Interviewer: The target is the anti-sigma F factor antagonist from Bacillota: MQLDFKVKNESLLVNFNGELDHHTAKYVRDKIDEAYADHNTNNIVIDLNNLNFMDSSGIGLLMGRYKIVTQKGGNLSIINVSPRVEKILKMSGILKIVNILDTDQADKFLRE

The starting antibody Fv is: VH: QITLKESGPTLVKPTQTLTLTCTVSGFLLASSQMHWIRQPPGKALEWLGVIVTPEYMSYNAAFMSRLTITKDNSKNQVVLTMNNMDPVDTATYYCARFDNDQPGLLYWGQGTLVTVSS VL: DIQMTQSPSSLSASVGDRVTITCKASQDILDFLAWYQQKPGKAPKLLIYDASSRATGVPDRFSGSGYGTDFTFTISSLQPEDIATYFCQQLSDIPWTFGQGTKLEIK

Here is the predicted structure of the unmutated complex.
């Protein structure tokens, strides 16, 4: 698992590369939390374009970051999810509280 | 070998609180979505809720006001608490594990029948 | 909530018969549908996931098809050990909901 971070406006863009599971979840959580604190952004955008697997540890990681961001008044959003990962996210119920943005929405969200 | 086992009281009086424990082995609970489902005698299965992490759970709105699910990864336990039990809540209660590769409830406990009567 | 309407409620058939059970969702659930077998006194057993994929170890005589709102479960050649109740489940939206079941008996 490798993470790439970019700051755009008030958003921390986090690119996931690899698999998000029990073996990688602690490392990913610690790195995101470190970057979020360091860049002092309001929002987090998770880019899943290069993610090919996720289990309940990954869902828990997303939920933990959602709670942190919303406590600061920001938003957590997801972009570029594969059909397979989207099915897992939808079946877990997480998409009732965390939104997947389409291309137009993502462009608007990251522009400012 | 993956196992799930529900334990708790089999007889509860109306208005009392039910507490059921699902004890698991043979897999990592921390990486698993765990569900509670019940089946009244001769009736359809009813989904009660899911717990993904100790901090993330979702409940069927029909039971939300009296339902709590908790997860203790260190004890390999998932606990269902349901307040204000009524005779209509008489059912077999199951815990089950969702499978990411074969999306569905692939692993089930044997279930425990809970009777609610005075 | 998404309602799952299953037909028939009960069915009696002979060994070797082709058995068909249908399930209709009250709204589009794509292929987010599972089929289960439940024998008396036992927990449900997952047979079919993603509407048409057999779970590991499930015999080839069990199959599923459908997409959207209309789904079909088929046993191509009924065996004596297939006496059970069969039901569908949608996994598209919370709360997850189940069909009422089809009790299958052998003549």
């Amino acid at each position: 698992m490798q993470l790439d971070f970019k700051v755009k406006n008030e958003s921390l863009l986090v690119n996931f590369n690899g698999e998000l599971d029990h073996h990688t979840a602690k490392y990913v959580r610690d790195k995101i939390d470190e970057a979020y604190a360091d860049h002092n952004t309001n929002n987090i955008v998770i880019d899943l374009n290069n993610l090919n697997f996720m289990d309940s540890s990954g869902i828990g990681l997303l939920m933990g970051r959602y709670k942190i961001v919303t406590q600061k008044g920001g938003n957590l959003s997801i972009i570029n999810v594969s059909p397979r990962v989207e099915k897992i996210l939808k079946m877990s119920g997480i998409l009732k509280i965390v939104n997947i943005l389409d291309t137009d929405q993502a462009d608007k969200f990251l522009r400012e | 070998q993956i196992t799930l086992k529900e334990s708790g009281p089999t007889l509860v009086k109306p208005t009392q609180t039910l507490t059921l424990t699902c004890t698991v082995s043979g897999f990592l609970l921390a990486s698993s979505q765990m569900h509670w489902i019940r089946q009244p005698p001769g009736k359809a299965l009813e989904w009660l809720g899911v717990i993904v992490t100790p901090e993330y759970m979702s409940y069927n709105a029909a039971f939300m006001s009296r339902l709590t699910i908790t997860k203790d990864n260190s004890k390999n336990q998932v606990v269902l608490t349901m307040n204000n039990m009524d005779p209509v809540d008489t059912a077999t209660y199951y815990c089950a594990r969702f499978d990411n590769d074969q999306p569905g409830l692939l692993y089930w406990g044997q279930g425990t029948l809970v009777t609610v009567s005075s | 909530d998404i309602q799952m309407t299953q037909s028939p409620s009960s069915l009696s058939a002979s060994v070797g018969d082709r058995v068909t059970i249908t399930c209709k969702a009250s709204q589009d659930i794509l292929d987010f549908l599972a089929w289960y077998q439940q024998k008396p006194g036992k927990a449900p057993k997952l047979l079919i996931y993603d509407a048409s994929s057999r779970a590991t170890g499930v015999p080839d005589r069990f199959s599923g098809s459908g997409y959207g709102t209309d789904f079909t479960f088929t046993i191509s050649s009924l065996q004596p050990e297939d006496i059970a109740t069969y039901f569908c489940q949608q996994l598209s939206d919370i709360p997850w909901t189940f069909g009422q079941g089809t009790k299958l008996e052998i003549k």

Designer: All the structures and binding outcomes here are predictions, with no measured affinities behind them.

Interviewer: Numbering each chain sequentially, with H: for heavy, L: for light and no prefix for the target, what does L:Leu91Asp + L:Ser92Pro do?

Designer: It is disfavored by the calculation, so the start remains the parent sequence. In CDR-L3, L:Leu91 rests against Met91 and L:Ser92 grazes Lys90. The variant cannot be placed reliably, so its contacts are unknown. A charge beside methionine could be costly, as could a proline constraining the loop.

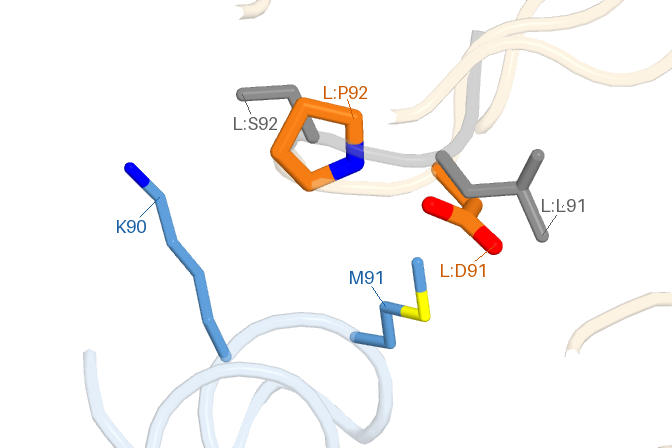
L:Leu91Asp + L:Ser92Pro is overlaid on the parent pose near Lys90 and Met91, with old side chains gray, new ones orange and target residues blue. Dashes in these pictures mark polar contacts in a single prediction; only those that persist from model to model count as bonds in the text.

Interviewer: What about H:Tyr56Phe + L:Phe32Leu?

Designer: Predicted binding is essentially unchanged, and the parent sequence stays. In CDR-H2, H:Phe56 still lies against Ile59, Met63 and Ile94, but lacks the hydroxyl that bonds to the Gly93 and Ile94 backbone. In CDR-L1, L:Leu32 keeps the contacts with Lys87 and Lys90 and adds Met91. Each mutation may matter little, or they may cancel.

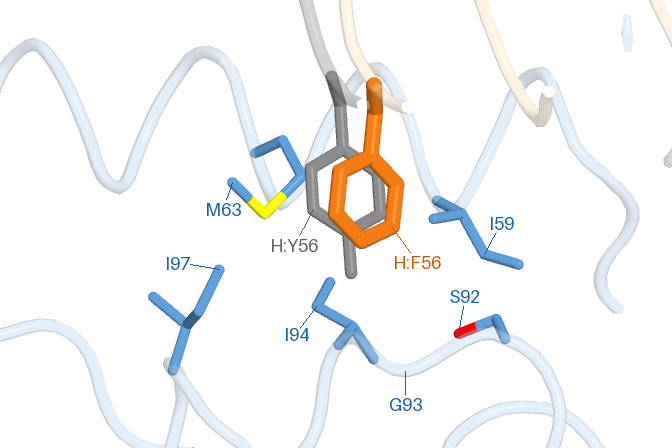
H:Tyr56Phe is shown with Ile59, Met63, Gly93 and Ile94.

Interviewer: And H:Gln33Met + H:Tyr56Phe?

Designer: This pair is superior by the score and becomes the parent sequence. In CDR-H1, H:Gln33 only brushes Ser56, Ile59 and Ser92, whereas methionine settles against Met91 and Ser92. H:Phe56 again gives up the hydrogen bonds but now reaches Ser92, and H:Ser31 gains a hydrogen bond to Asp55. The previous round hints that the flexible, nonpolar methionine makes the difference, though it is not tested alone.

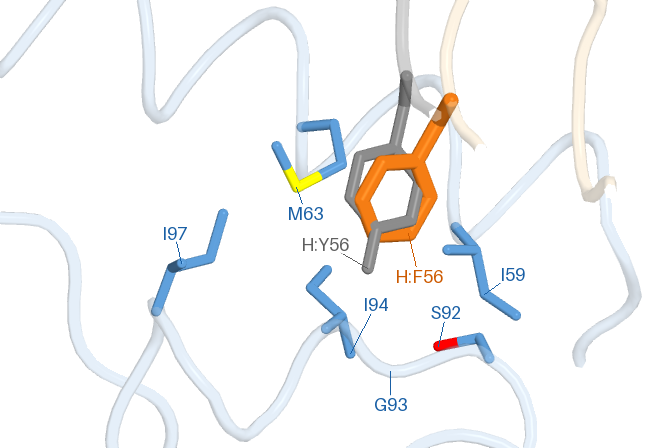
H:Tyr56Phe appears among Ile59, Met63, Ser92 and Ile94.

Interviewer: How does H:Phe56Ile + H:Asn100Trp fare?

Designer: It is expected to hurt and is dropped. In the parent, H:Phe56 covers the patch around Ile59, while H:Asn100 in CDR-H3 touches Ile88 and hydrogen-bonds to the Met54 backbone. No dependable binding mode emerges for the variant. Tryptophan may be too bulky here, or isoleucine a poor substitute for the ring.

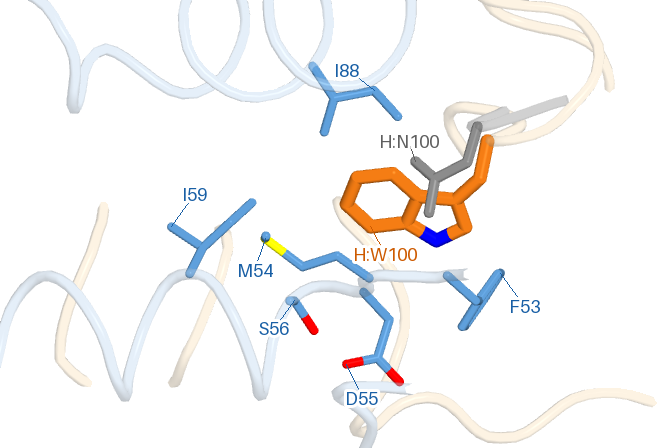
H:Asn100Trp is drawn with Phe53, Met54, Asp55 and Ile88.

Interviewer: What happens with L:Phe32Asp + L:Ser92Tyr?

Designer: Predicted binding is greatly improved, and both mutations carry forward. Where L:Phe32 simply leans on Lys87 and Lys90, aspartate forms salt bridges with them and also touches Met91. L:Tyr92, like the serine, only skims Lys90, and H:Phe56 trades contact with Ser92 for Gly93. Giving the lysines a polar partner is a plausible explanation, but the gain belongs to the pair.

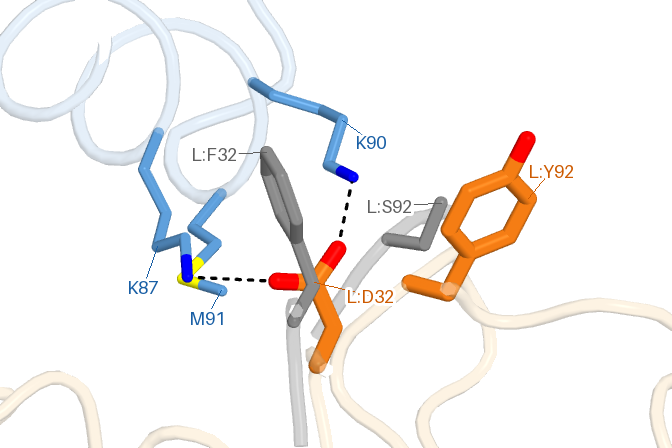
L:Phe32Asp + L:Ser92Tyr is shown beside Lys87, Lys90 and Met91.

Interviewer: What about H:Pro103Leu + L:Trp96His?

Designer: The calculation favors it, making it the parent sequence. In CDR-H3, leucine keeps proline's contact with Lys87 but lets go of Met91. In CDR-L3, histidine lies against Met91 as tryptophan does, and adds hydrogen bonds to the Lys90 and Met91 backbone. H:Met33 gains packing against Ile59 and Met91, and H:Val50 against Ser92, although H:Phe56 leaves Gly93 and L:Asp32 leaves Met91. The smaller polar ring may allow a closer fit.

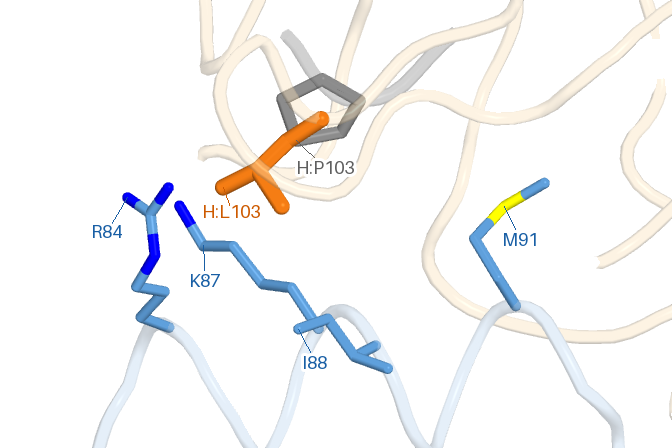
H:Pro103Leu appears with Arg84, Lys87, Ile88 and Met91.

Interviewer: And L:Asp32Asn + L:Asp50Lys?

Designer: It is about level by the score, so the parent sequence stands. L:Asn32 replaces the salt bridges with a hydrogen bond to Lys87. In CDR-L2, L:Lys50 loses aspartate's bridge to Lys87 but still touches it, and L:Asp93 adds packing against Lys96. This suggests that negative charge is dispensable at the mutated positions, and that a polar side chain may suffice at L:32.

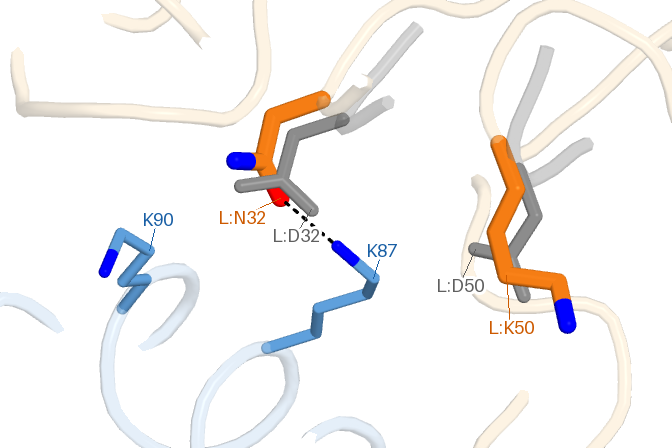
L:Asp32Asn + L:Asp50Lys is drawn with Lys87 and Lys90.

Interviewer: What comes of H:Val52Lys + L:Leu91Arg?

Designer: It is computed to be strongly unfavorable and is set aside. H:Val52 in CDR-H2 nestles against Ser56, Ile59 and Ser92, with a backbone hydrogen bond to Ser56, and L:Leu91 meets Met91. The variant's placement is too uncertain to read, but long, charged side chains probably fit poorly at these close contacts, especially near a target's own lysines.

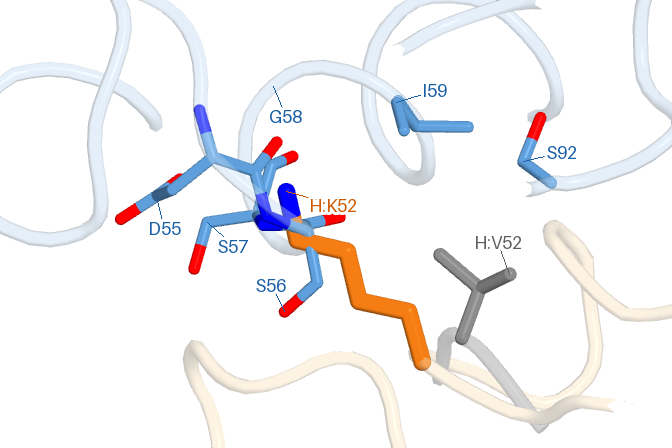
H:Val52Lys is overlaid on the parent pose near Ser56, Ile59 and Ser92.

Interviewer: How about H:Leu28Ile + H:Leu105Ile?

Designer: The calculation has no real preference, and neither is kept. In CDR-H1, H:Ile28 reduces leucine's contact with His22 to a graze. In CDR-H3, H:Ile105 preserves the contact with Met91, while H:Phe98 loses Ile88. These changes of shape conserve size and hydrophobicity, which may be why they are tolerated.

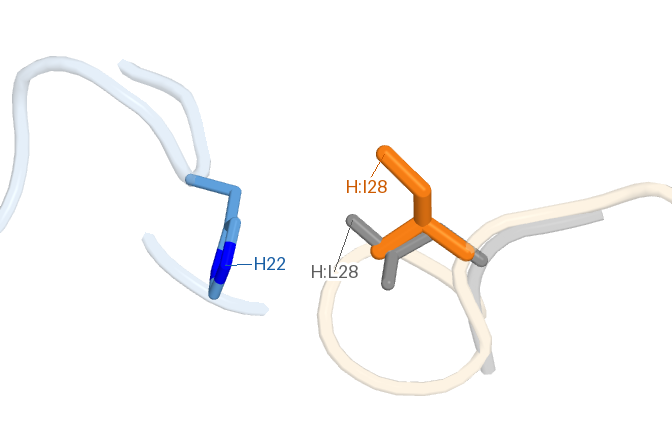
H:Leu28Ile is shown next to His22.

Interviewer: What does H:Asp101Gln + H:Leu103Phe do?

Designer: Predicted binding is reduced, so the parent sequence stays. In CDR-H3, H:Gln101 keeps the backbone hydrogen bond to Arg84 but loses the salt bridge, and L:Asp50 pairs with that arginine instead. H:Phe103 reaches beyond Lys87 to Ile88 and Met91, yet H:Met33, H:Val50 and H:Val52 all lose Ser92. The larger ring may gain local contact at the expense of the fit elsewhere.

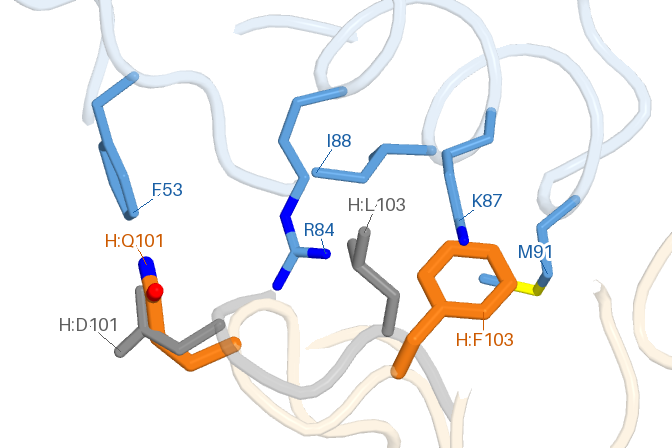
H:Asp101Gln + H:Leu103Phe appears with Arg84, Lys87, Ile88 and Met91.

Interviewer: And H:Asp101Glu + L:His96Trp?

Designer: That pair is inferior by the score and is not retained. Glutamate keeps the charge and the backbone bond to Arg84, but not the salt bridge. Tryptophan still touches Met91, without histidine's bonds to the Lys90 and Met91 backbone. H:Met33 loses packing against Ile59 and Met91, and H:Val50 against Ser92. New hydrogen bonds from H:Ser31 to His22 and Asp55 apparently do not compensate.

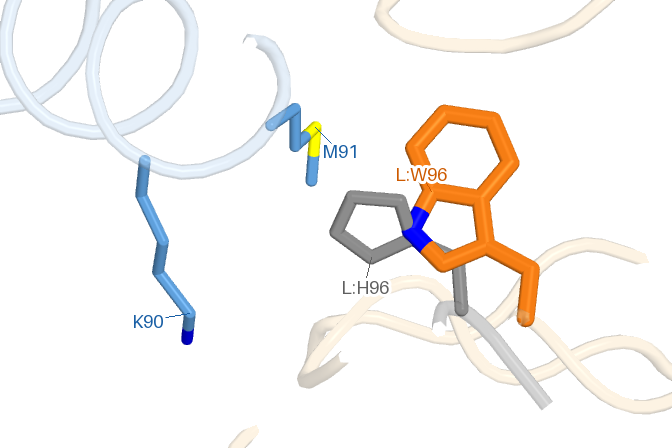
L:His96Trp is drawn beside Lys90 and Met91.

Interviewer: What about L:Tyr92Glu + L:His96Trp?

Designer: The calculation disfavors it, leaving the parent sequence in place. L:Glu92 keeps the contact that tyrosine now makes with Lys90 and adds a salt bridge. With tryptophan, however, the same backbone hydrogen bonds and the same H:Met33 and H:Val50 contacts disappear. That repetition points toward L:96 as the cause.

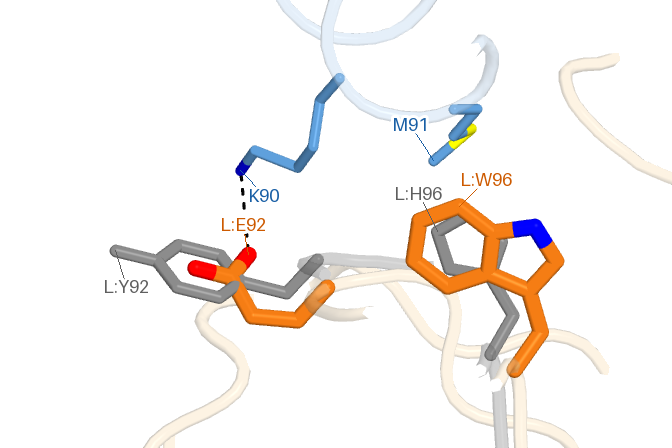
L:Tyr92Glu + L:His96Trp is shown with Lys90 and Met91.

Interviewer: How does H:Phe56Tyr + L:Asp32Leu fare?

Designer: It is expected to hurt badly and is discarded. Tyrosine regains its bonds to the Gly93 and Ile94 backbone but loses Ile59, Ser92 and Ile97. Leucine touches Lys87 and Lys90 without pairing with their charges, and H:Asp101 loses its bridge to Arg84. Since asparagine is tolerated at L:32, losing polarity may matter more than losing charge, though the thinner packing at H:56 could also contribute.

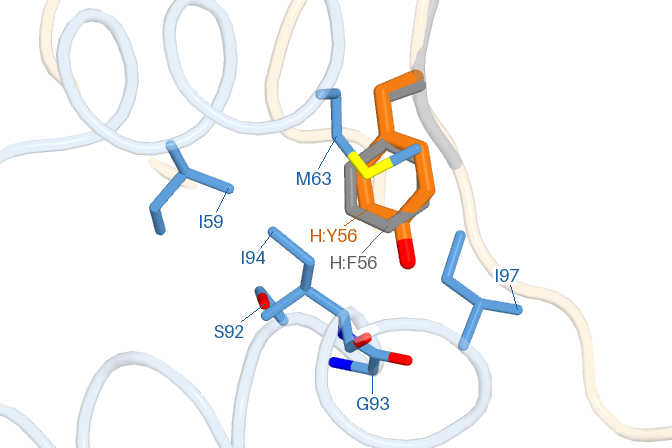
H:Phe56Tyr appears among Ile59, Met63, Gly93, Ile94 and Ile97.

Interviewer: What happens with H:Ser32Thr + H:Asp101Ser?

Designer: It is computed to be roughly neutral, and the parent sequence holds. In CDR-H1, threonine preserves the backbone hydrogen bond to Ser56, although those from H:Ala30 to Ser57 and H:Val52 to Ser56 disappear. H:Ser101 hardly reaches Arg84. The salt bridge therefore looks expendable, and its loss alone probably does not explain the earlier rounds that lack it.

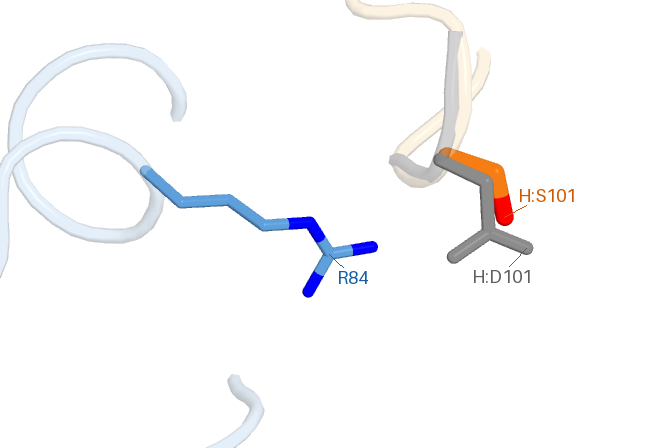
H:Asp101Ser is drawn next to Arg84.

Interviewer: And H:Leu28Ser + L:His96Tyr?

Designer: Predicted binding is sharply reduced, so neither carries forward. H:Ser28 retains little of leucine's contact with His22. L:Tyr96 still touches Met91 and bonds to the Lys90 backbone, but misses the Met91 backbone. H:Met33 loses Ile59, and Ser92 loses H:Val50 and a hydrogen bond from H:Ser58. A larger ring at L:96 may again disturb the fit, but removing a hydrophobic side chain at H:28 could add to the cost.

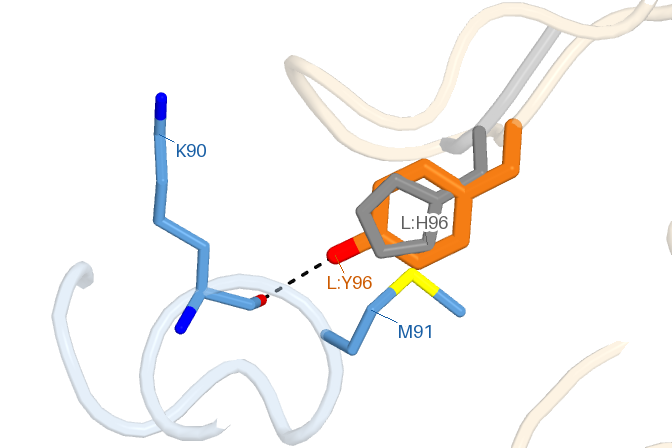
L:His96Tyr is shown beside Lys90 and Met91.

Interviewer: What about L:Asp93Ser + L:His96Trp?

Designer: By the score it is inferior, and the parent sequence remains. In CDR-L3, L:Ser93 gives up the salt bridge to Lys96 and makes no lasting target contact. Tryptophan again comes with lost backbone bonds and less packing by H:Met33 and H:Val50, so the value of the Lys96 bridge cannot be separated out.

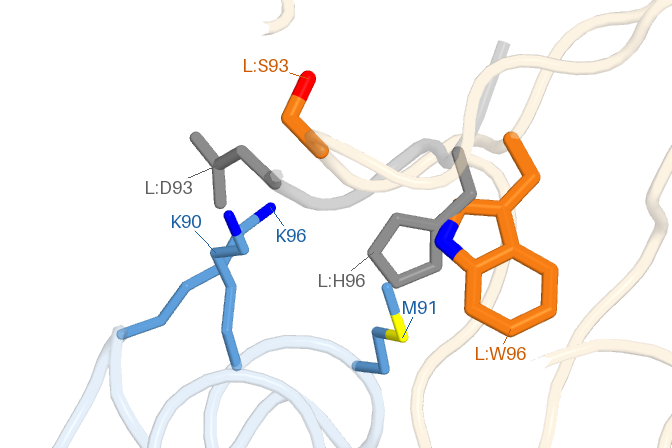
L:Asp93Ser + L:His96Trp appears with Lys90, Met91 and Lys96.

Interviewer: Which design ranks highest overall?

Designer: The one from round six, carrying H:Gln33Met + H:Tyr56Phe + H:Pro103Leu + L:Phe32Asp + L:Ser92Tyr + L:Trp96His. It is far superior to the start by the score, and its interface is predicted with confidence. Its sequence is: VH: QITLKESGPTLVKPTQTLTLTCTVSGFLLASSMMHWIRQPPGKALEWLGVIVTPEFMSYNAAFMSRLTITKDNSKNQVVLTMNNMDPVDTATYYCARFDNDQLGLLYWGQGTLVTVSS VL: DIQMTQSPSSLSASVGDRVTITCKASQDILDDLAWYQQKPGKAPKLLIYDASSRATGVPDRFSGSGYGTDFTFTISSLQPEDIATYFCQQLYDIPHTFGQGTKLEIK

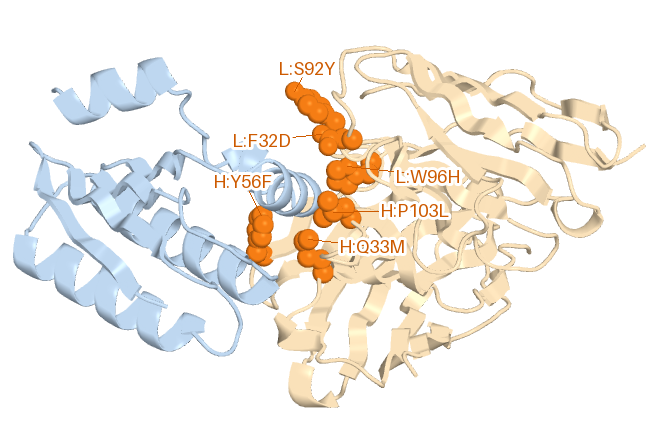
The whole final complex shows the target in pale blue and the binder in pale orange, with side chains that differ from the start as orange spheres.

Interviewer: What does this target want from a binder?

Designer: The predictions favor a close nonpolar fit with well-placed polar groups, though paired mutations make each assignment an inference. Met91 is surrounded by H:Met33, H:Phe98, H:Leu105 and L:Leu91. H:Val52 and H:Phe56 cover Ile59, with the ring extending over Met63, Ile94 and Ile97, while the CDR-H1 backbone bonds to Ser56.

At L:96 they favor histidine, compact and able to hydrogen-bond to the Lys90 and Met91 backbone. At L:32 they favor a small polar residue facing Lys87 and Lys90, with aspartate carried forward and asparagine tolerated. Salt bridges from L:50 and H:101 appear optional.

They disfavor variants with charges at H:52 or L:91, larger rings at L:96, or bulky aromatics at H:100 or H:103. An added local contact is not expected to help when the packing around Met91 and Ser92 loosens with it.